# Swaps in a minibinder against a *Corynebacterium* Ig domain protein

The target was a putative Ig domain-containing protein from an unclassified *Corynebacterium*.

Target sequence: MTDKVTVVEGQEADPFDTAKDVPEGGKVEVENLPGGLTVDPETGKVTGIPDKLDWGKDEEERDVTVTVTITDKDGKVVAKEDKVITVQRDTDGDGKPDVTDTDDDGDGATDEEEKEAG

Starting binder: SKADEEFWQRFRRRIRSLFEDLAREQRKYRSPREQIRILRRFIRILRRLKRLIDRMEEVSEEERNRALDIIETFIRSLERNERYYERKVRESQ

Computed backbone of the complex, before any changes:
Amino acid sequence: MTDKVTVVEGQEADPFDTAKDVPEGGKVEVENLPGGLTVDPETGKVTGIPDKLDWGKDEEERDVTVTVTITDKDGKVVAKEDKVITVQRDTDGDGKPDVTDTDDDGDGATDEEEKEAG
Amino acid sequence: SKADEEFWQRFRRRIRSLFEDLAREQRKYRSPREQIRILRRFIRILRRLKRLIDRMEEVSEEERNRALDIIETFIRSLERNERYYERKVRESQ
């Protein structure tokens, strides 16, 4: 499975895996998972519809780092790793992310606001 | 044991069904307030299942604890999502 997954706000994500080699009886926990996404505690599979982020003026996508923890049946952490979920903005909600939608300002870059607040 | 194996199969099937039902509900009802209601309902279902499993005598303590840990992990994931939507509702006011 890839270390990086792309989802579009407001659209049902293609299911994706956050974990590999989950021991029988183990569990998967994902920290910082974007809102609207749900993780299967047995497999680490994620589904759902990611919700809007508080986008910056010219921001079209944002990399969200999640922390995936795999714990065995005895409660021992057997793996802990970061994964990146890229959330793409869809300003008009038409199912086409802004990066591909010619009706939206896909680039609109300006020098006025250079905050990294996100 | 065969009782543990039968329990484990029923448990996994129940959790899979709950996950699929939750995903279906969240797709159908998109507003933050509806998301909160859905998440709370499934948390209640999971807590009830947790209590039922905790009292099963025919299943080994090890298997019960394994199932309970998975349920609690599921609950924690839903509680995080619930808090997210609660914040969204608060911030929209």
């Amino acid at each position: 499975m890839t270390d990086k997954v792309t989802v579009v706000e407001g659209q049902e994500a293609d299911p994706f895996d956050t974990a590999k080699d989950v021991p029988e009886g183990g569990k998967v926990e994902v920290e910082n998972l974007p809102g609207g996404l749900t993780v299967d505690p047995e497999t680490g599979k994620v589904t759902g519809i990611p919700d809007k982020l508080d986008w910056g003026k010219d921001e079209e996508e944002r990399d969200v780092t999640v922390t995936v923890t795999i714990t065995d049946k005895d409660g021992k952490v057997v793996a802990k790793e970061d994964k990146v979920i890229t959330v793409q903005r869809d300003t008009d909600g038409d199912g086409k992310p802004d990066v591909t939608d010619t009706d939206d300002d896909g680039d609109g870059a300006t020098d006025e606001e250079e905050k990294e607040a996100g | 044991s065969k009782a543990d194996e039968e329990f484990w199969q029923r448990f996994r099937r129940r959790i899979r069904s709950l996950f699929e039902d939750l995903a279906r509900e969240q797709r159908k009802y998109r507003s933050p307030r509806e998301q909160i209601r859905i998440l709370r309902r499934f948390i209640r279902i999971l807590r009830r299942l947790k209590r039922l499993i905790d009292r099963m005598e025919e299943v080994s303590e090890e298997e019960r604890n394994r199932a309970l840990d998975i349920i609690e992990t599921f609950i924690r994931s839903l509680e995080r999502n619930e808090r997210y939507y609660e914040r969204k509702v608060r911030e929209s006011q």

All structures and binding effects here are model predictions, not experimental findings.

## Phe19→His/Asp69→Ser/Tyr84→His

This mutant was predicted to bind more loosely than the starting sequence, which remained the parent. In the parent, Phe19 on helix 1 lay across target Thr38, Val39, Asp40 and Thr47. On helix 3, Asp69 touched target Lys27, and Tyr84 rested on target Gly35 and Asp51. The mutant could not be placed reliably, so its contacts were unknown.

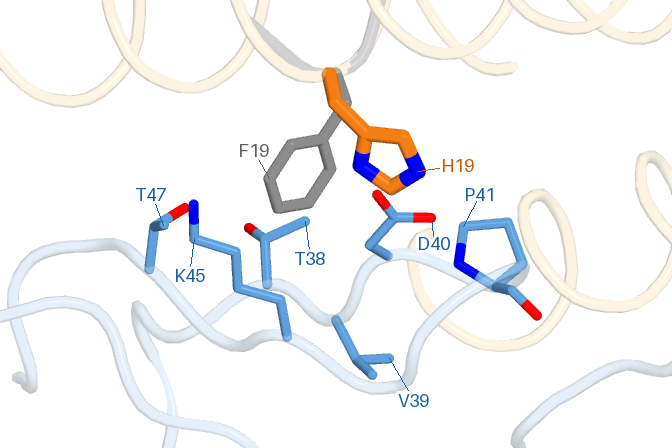
Phe19→His overlaid on the parent's pose near target Thr38, Asp40 and Thr47, with the old side chain gray, the new one orange and target residues blue. Throughout, dashed lines are the polar contacts of just the one model drawn; the text goes by what most predictions agree on, which may be fewer bonds.

## Glu25→Leu/Glu34→Asp/Tyr84→His

With these swaps, predicted engagement improved, and the mutant became the parent sequence. Binder positions 25 and 34 had no stable target contact before or after. His84 kept tyrosine's packing and added a hydrogen bond to target Asp51, while binder Lys88 gained one to the backbone of target Lys52. The smaller polar ring plausibly suited the nearby carboxylate, though it was not tested alone.

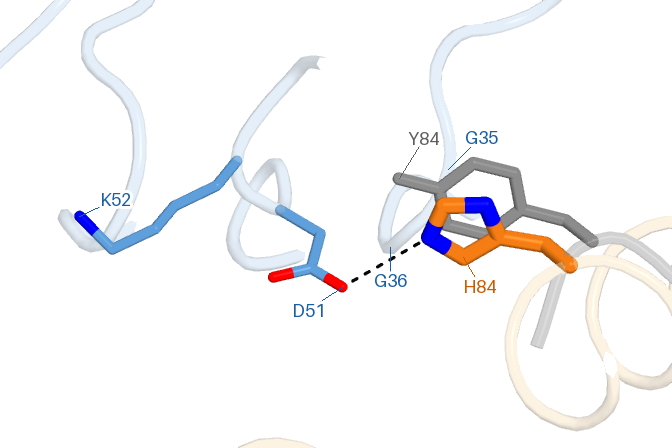
Tyr84→His beside target Gly35, Asp51 and Lys52.

## Ile15→Val/Leu39→Phe/Arg76→Lys

Applied to the parent sequence, these swaps strongly favored predicted binding and were carried forward. Val15 only grazed target Glu42, where isoleucine had packed, and Phe39 on helix 2 just reached target Thr38. Lys76 gave up arginine's salt bridge to target Glu29 but also escaped the like charge of target Lys27. Binder Leu22, Gln26 and Tyr85 gained contacts, while Trp8 lost one. Relieved repulsion and better seating may both have contributed.

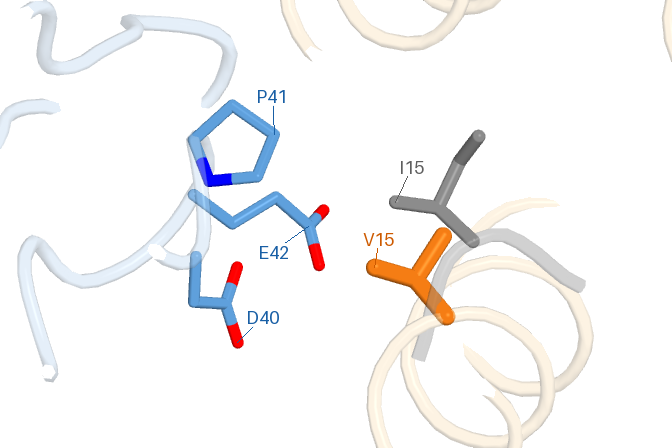
Ile15→Val beside target Asp40, Pro41 and Glu42.

## Phe19→His/His84→Tyr

I'd call this pair a heavy loser for predicted binding, and it was dropped. No trustworthy pose emerged. The swaps replaced the phenyl ring covering target Thr38 through Asp40, along with the histidine that hydrogen-bonded to target Asp51.

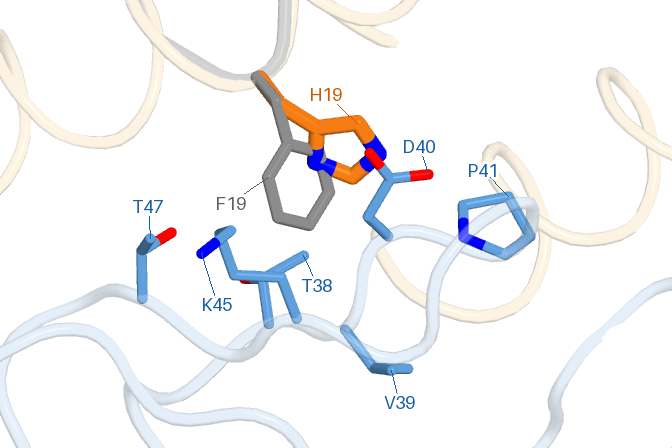
Phe19→His overlaid on the parent's pose near target Thr38, Val39 and Asp40.

## Phe19→His

Engineered in alone, Phe19→His greatly loosened modelled binding, so the parent sequence stayed. His19 still packed against target Thr38, Val39 and Asp40, and hydrogen-bonded to target Thr47. Burying a polar ring costs its bonds to water, and in these surroundings one new hydrogen bond probably did not repay that.

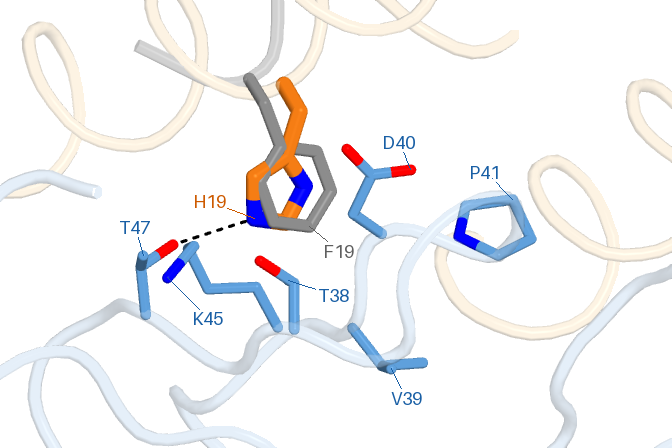
Phe19→His beside target Thr38, Asp40 and Thr47.

## Arg12→Asn/Arg27→His/Asn81→Val

Predicted binding fell sharply with these swaps, which left no dependable pose and were discarded. Binder Arg12 and Arg27 had formed salt bridges with target Glu24 and Glu12, respectively. Binder Asn81 had hydrogen-bonded to target Thr38 and the backbone of Gly36 and Leu37. The shorter replacements for arginine were largely uncharged, and valine's side chain cannot hydrogen-bond, so any of the three might have hurt.

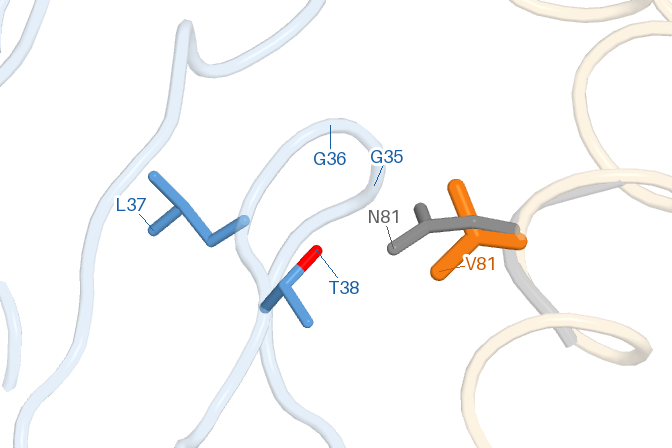
Asn81→Val overlaid on the parent's pose near target Gly36, Leu37 and Thr38.

## Val15→Ala/Ala23→Leu/Tyr85→Arg

This mutant was flagged as probably far looser than the parent sequence and set aside without a reliable pose. Val15 had brushed target Asp40 and Glu42, Ala23 had brushed target Glu12 and Thr47, and Tyr85 had packed on target Gly36 and Asp51. Leucine may have crowded the interface, or arginine may have been a poor substitute for a flat ring against glycine.

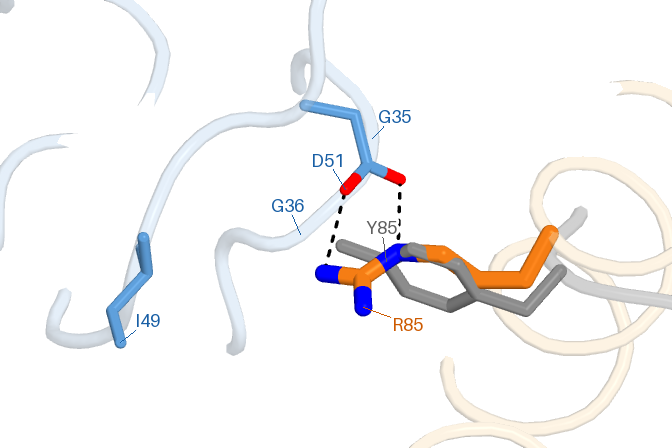
Tyr85→Arg beside target Gly36 and Asp51.

## Ile70→Val/Thr73→Pro

With this pair on helix 3, predicted engagement was badly impaired, and the parent sequence stood. Val70 kept target Pro41 but no longer reached Glu42. Pro73 kept target Glu29 but lost Pro41 and threonine's hydrogen bond to Lys27. Binder Asp69 also lost its salt bridge to that lysine. Proline lacks the backbone NH that a helix needs, so local distortion was a plausible cause.

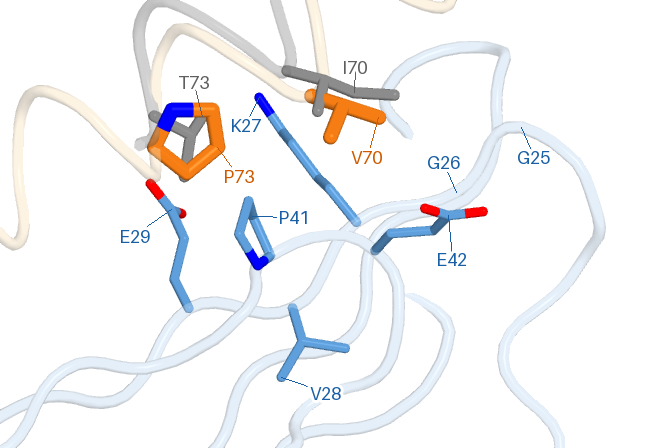
Ile70→Val/Thr73→Pro beside target Lys27, Glu29, Pro41 and Glu42.

## Phe19→Val/Leu22→Ser/Phe39→Asn

These swaps disfavored binding in the model and were not kept. Val19 reached only target Asp40, while Ser22 and Asn39 both lost touch with target Thr38. Binder Gln26 and Thr73 lost hydrogen bonds, although Trp8 and Arg80 gained contacts. Shrinking three side chains probably stripped too much cover from the target strand around Thr38.

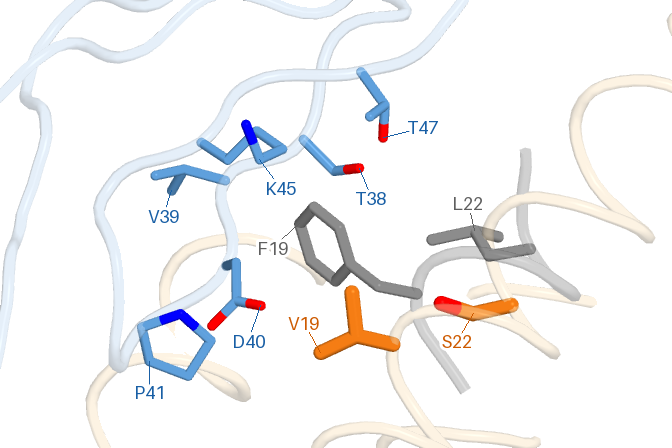
Phe19→Val/Leu22→Ser beside target Thr38, Val39 and Asp40.

## Asn81→Gln

I'd count Asn81→Gln a loser for predicted binding, and asparagine stayed. Gln81 kept the hydrogen bonds to the backbone of target Gly36 and Leu37, added one to that of Pro34 and packed on Gly35, but lost the bond to target Thr38. The extra methylene apparently carried the amide out of its best position, a cost that additional contacts did not offset.

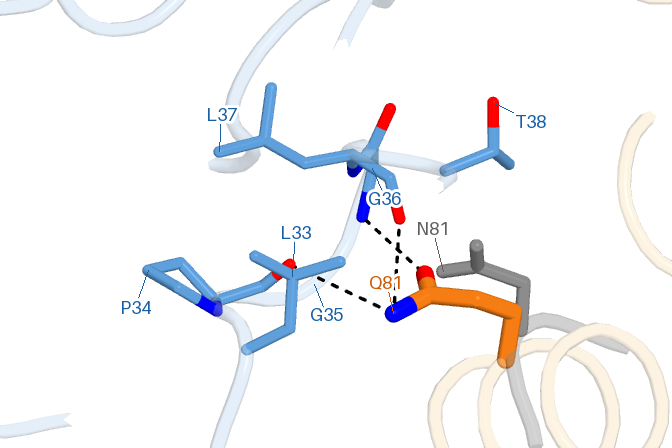
Asn81→Gln beside target Pro34, Gly36, Leu37 and Thr38.

## Phe19→His/Ser77→Asn

Built into the parent sequence, this pair tightened predicted binding and was adopted. His19 kept phenylalanine's packing partners and hydrogen-bonded to target Thr38 and Thr47. On helix 3, Ser77 had scarcely reached the target, whereas Asn77 packed on target Val39 and hydrogen-bonded to its backbone. Binder Val15, Phe39 and Leu78 also gained packing.

His19 alone had fared much worse in this same parent, so Asn77 made the difference. Its longer amide probably secured the target strand in a way that accommodated histidine.

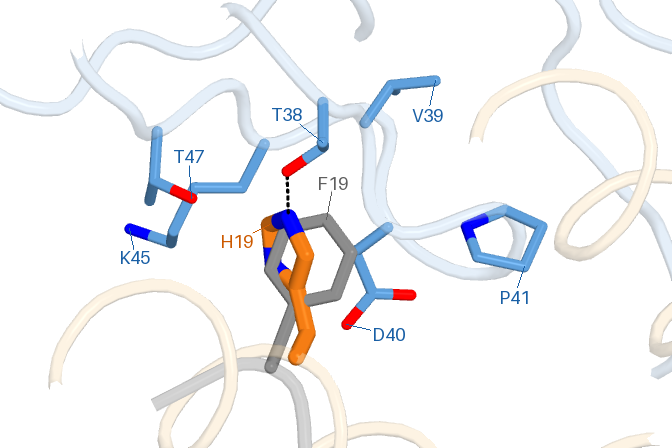
Phe19→His beside target Thr38, Val39 and Thr47.

## Phe11→Tyr/Arg30→Lys/Tyr85→Leu

Predicted binding dropped steeply with these swaps, and the parent sequence was retained. Phe11 had skimmed target Glu42, Arg30 in the binder's loop had packed on target Ile49, and Tyr85 had covered target Gly36 and Asp51. Lysine and leucine lack the flat groups they replaced, which may have mattered, but without a credible pose the cause stayed open.

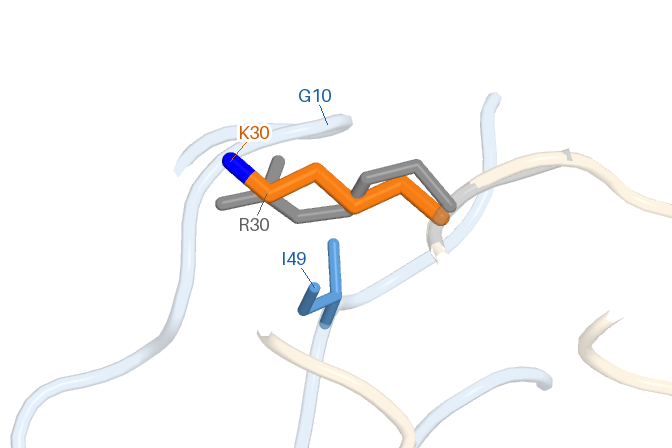
Arg30→Lys overlaid on the parent's pose near target Gly10 and Ile49.

## Val15→Asn

Val15→Asn was flagged as probably tighter than the parent sequence, which it replaced. Valine had packed on target Pro41, whereas asparagine hydrogen-bonded to the flanking Asp40 and Glu42. A donor likely suited this acidic patch better than a hydrocarbon. Binder Lys76 formed a salt bridge with target Glu29, and Gln26 and Asn81 gained packing, while His19 withdrew from target Thr38 and Val39.

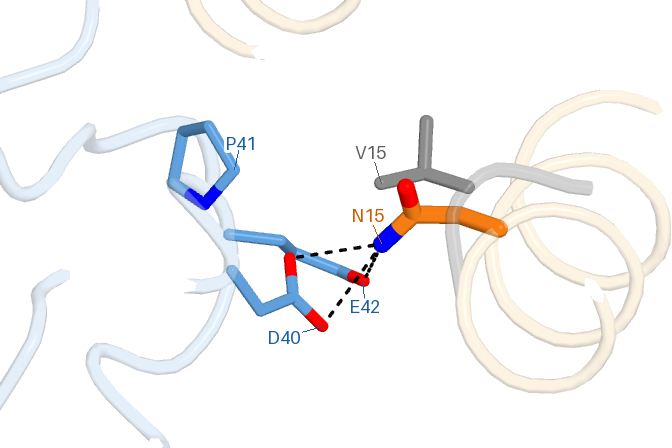
Val15→Asn beside target Asp40, Pro41 and Glu42.

## Arg12→Tyr/Leu22→Ala/Gln26→Phe

When helix 1 took on these swaps, modelled engagement suffered greatly, and the mutant was rejected. It had no convincing pose. Tyrosine could not reproduce Arg12's salt bridge to target Glu42, and alanine offered less bulk against target Thr38. Phenylalanine could not supply Gln26's hydrogen bond to the backbone of target Gly36.

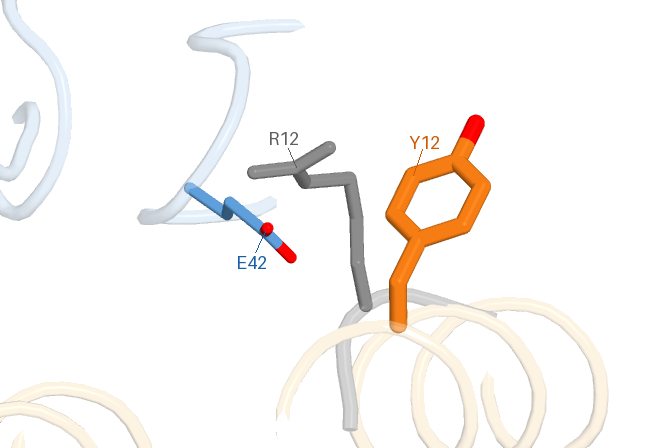
Arg12→Tyr beside target Glu42.

## Arg16→Lys/Arg80→Asn/His84→Met

This combination strongly disfavored predicted binding and was left behind. Lys16 lost arginine's faint contacts around target Glu42, and Asn80 lost its hydrogen bond to the backbone of target Leu33. Met84 kept target Gly35 but neither touched nor bonded to Asp51. Binder Gln26, Arg30 and Asn81 lost contacts too, suggesting that this end of the interface had slackened.

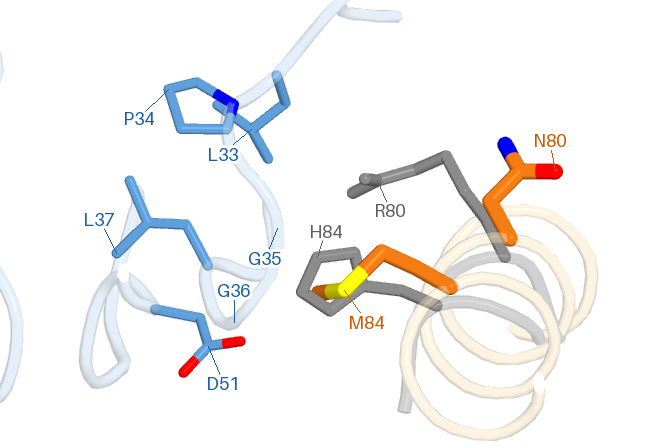
Arg80→Asn/His84→Met beside target Leu33, Gly35 and Asp51.

## Arg10→Glu/His19→Phe/Leu68→Lys

I'd rate this trio a loser for predicted binding, and the parent sequence held. Phe19 spread across target Thr38 through Pro41, where histidine had packed only on Asp40. Binder positions 10 and 68 made no lasting target contact either way. The contacts did not explain the decline, though Glu10 did add negative charge against an acidic target.

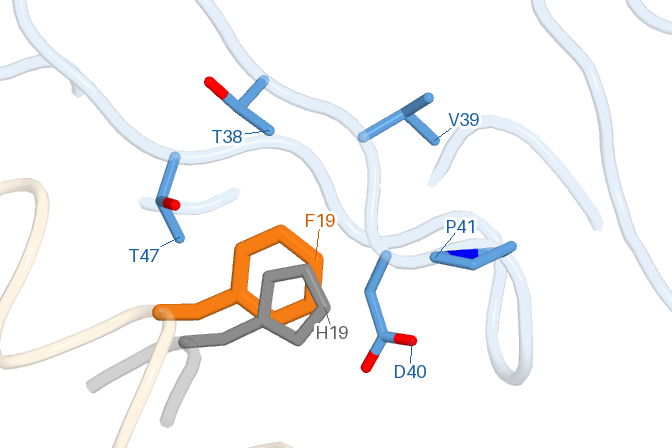
His19→Phe beside target Thr38, Val39, Asp40 and Pro41.

## Gln26→Glu/Asp69→Glu

Introduced together, these swaps loosened modelled binding and were not retained. Glu26, lacking glutamine's donor, lost the hydrogen bond to the backbone of target Gly36 and only skirted target Ile49. Glu69 kept aspartate's charge but lost the salt bridge to target Lys27, perhaps through its extra length. Binder Leu22 and Arg30 also lost contacts.

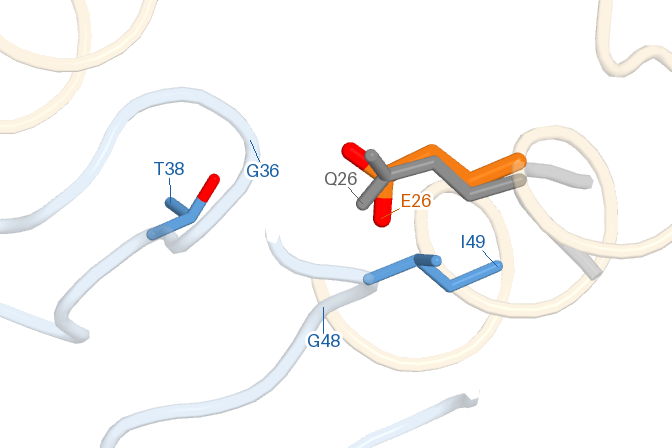
Gln26→Glu beside target Gly36 and Ile49.

## Glu62→Gln

With Glu62→Gln on helix 3, predicted binding stayed about flat, and the parent sequence was kept. The salt bridge to target Lys73 disappeared, as did the one between binder Lys76 and target Glu29. Both apparently contributed little, as is common for ion pairs exposed to water.

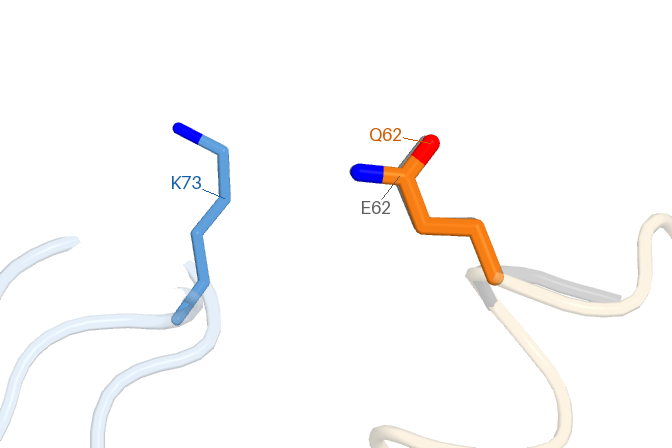
Glu62→Gln beside target Lys73.

## The resulting design

The best design was the mutant that introduced Asn15. It carried Ile15→Asn/Phe19→His/Glu25→Leu/Glu34→Asp/Leu39→Phe/Arg76→Lys/Ser77→Asn/Tyr84→His and was predicted to bind far better than the start, with a confidently modelled interface.

Final binder: SKADEEFWQRFRRRNRSLHEDLARLQRKYRSPRDQIRIFRRFIRILRRLKRLIDRMEEVSEEERNRALDIIETFIKNLERNERHYERKVRESQ

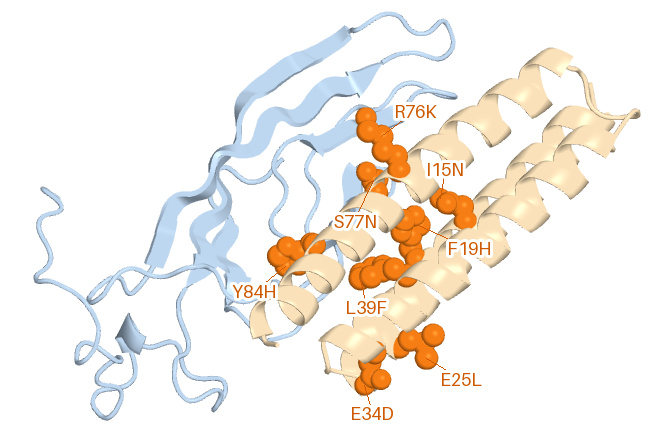
The final complex, with the target pale blue, the binder pale orange and side chains that differ from the start as orange spheres.

## What this target wants from a binder

The predictions favored well-placed hydrogen bonds along the target's Leu33 to Glu42 stretch, supplied from binder helices 1 and 3. The clearest evidence was for asparagine at three binder positions: 15 against target Asp40 and Glu42, 77 against the target's Val39 backbone, and 81 against target Gly36 through Thr38. Binder position 19 was best filled by a ring, with histidine favored only alongside Asn77.

Support for the rest came from combined swaps. The predictions favored arginine at binder positions 12 and 27 facing target glutamates, Asp69 facing target Lys27, and His84 and Tyr85 near target Asp51. They also favored keeping binder Gln26, Arg30 and Arg80 for bonds to the target backbone, and Leu22, Ile70 and Thr73 for packing.

The models argued against proline within helix 3, shrinking the side chains over target Thr38, and removing donors or positive charges that faced target oxygens. Even a one-carbon extension at binder position 81 was disfavored, whereas the charge at binder position 62 appeared dispensable.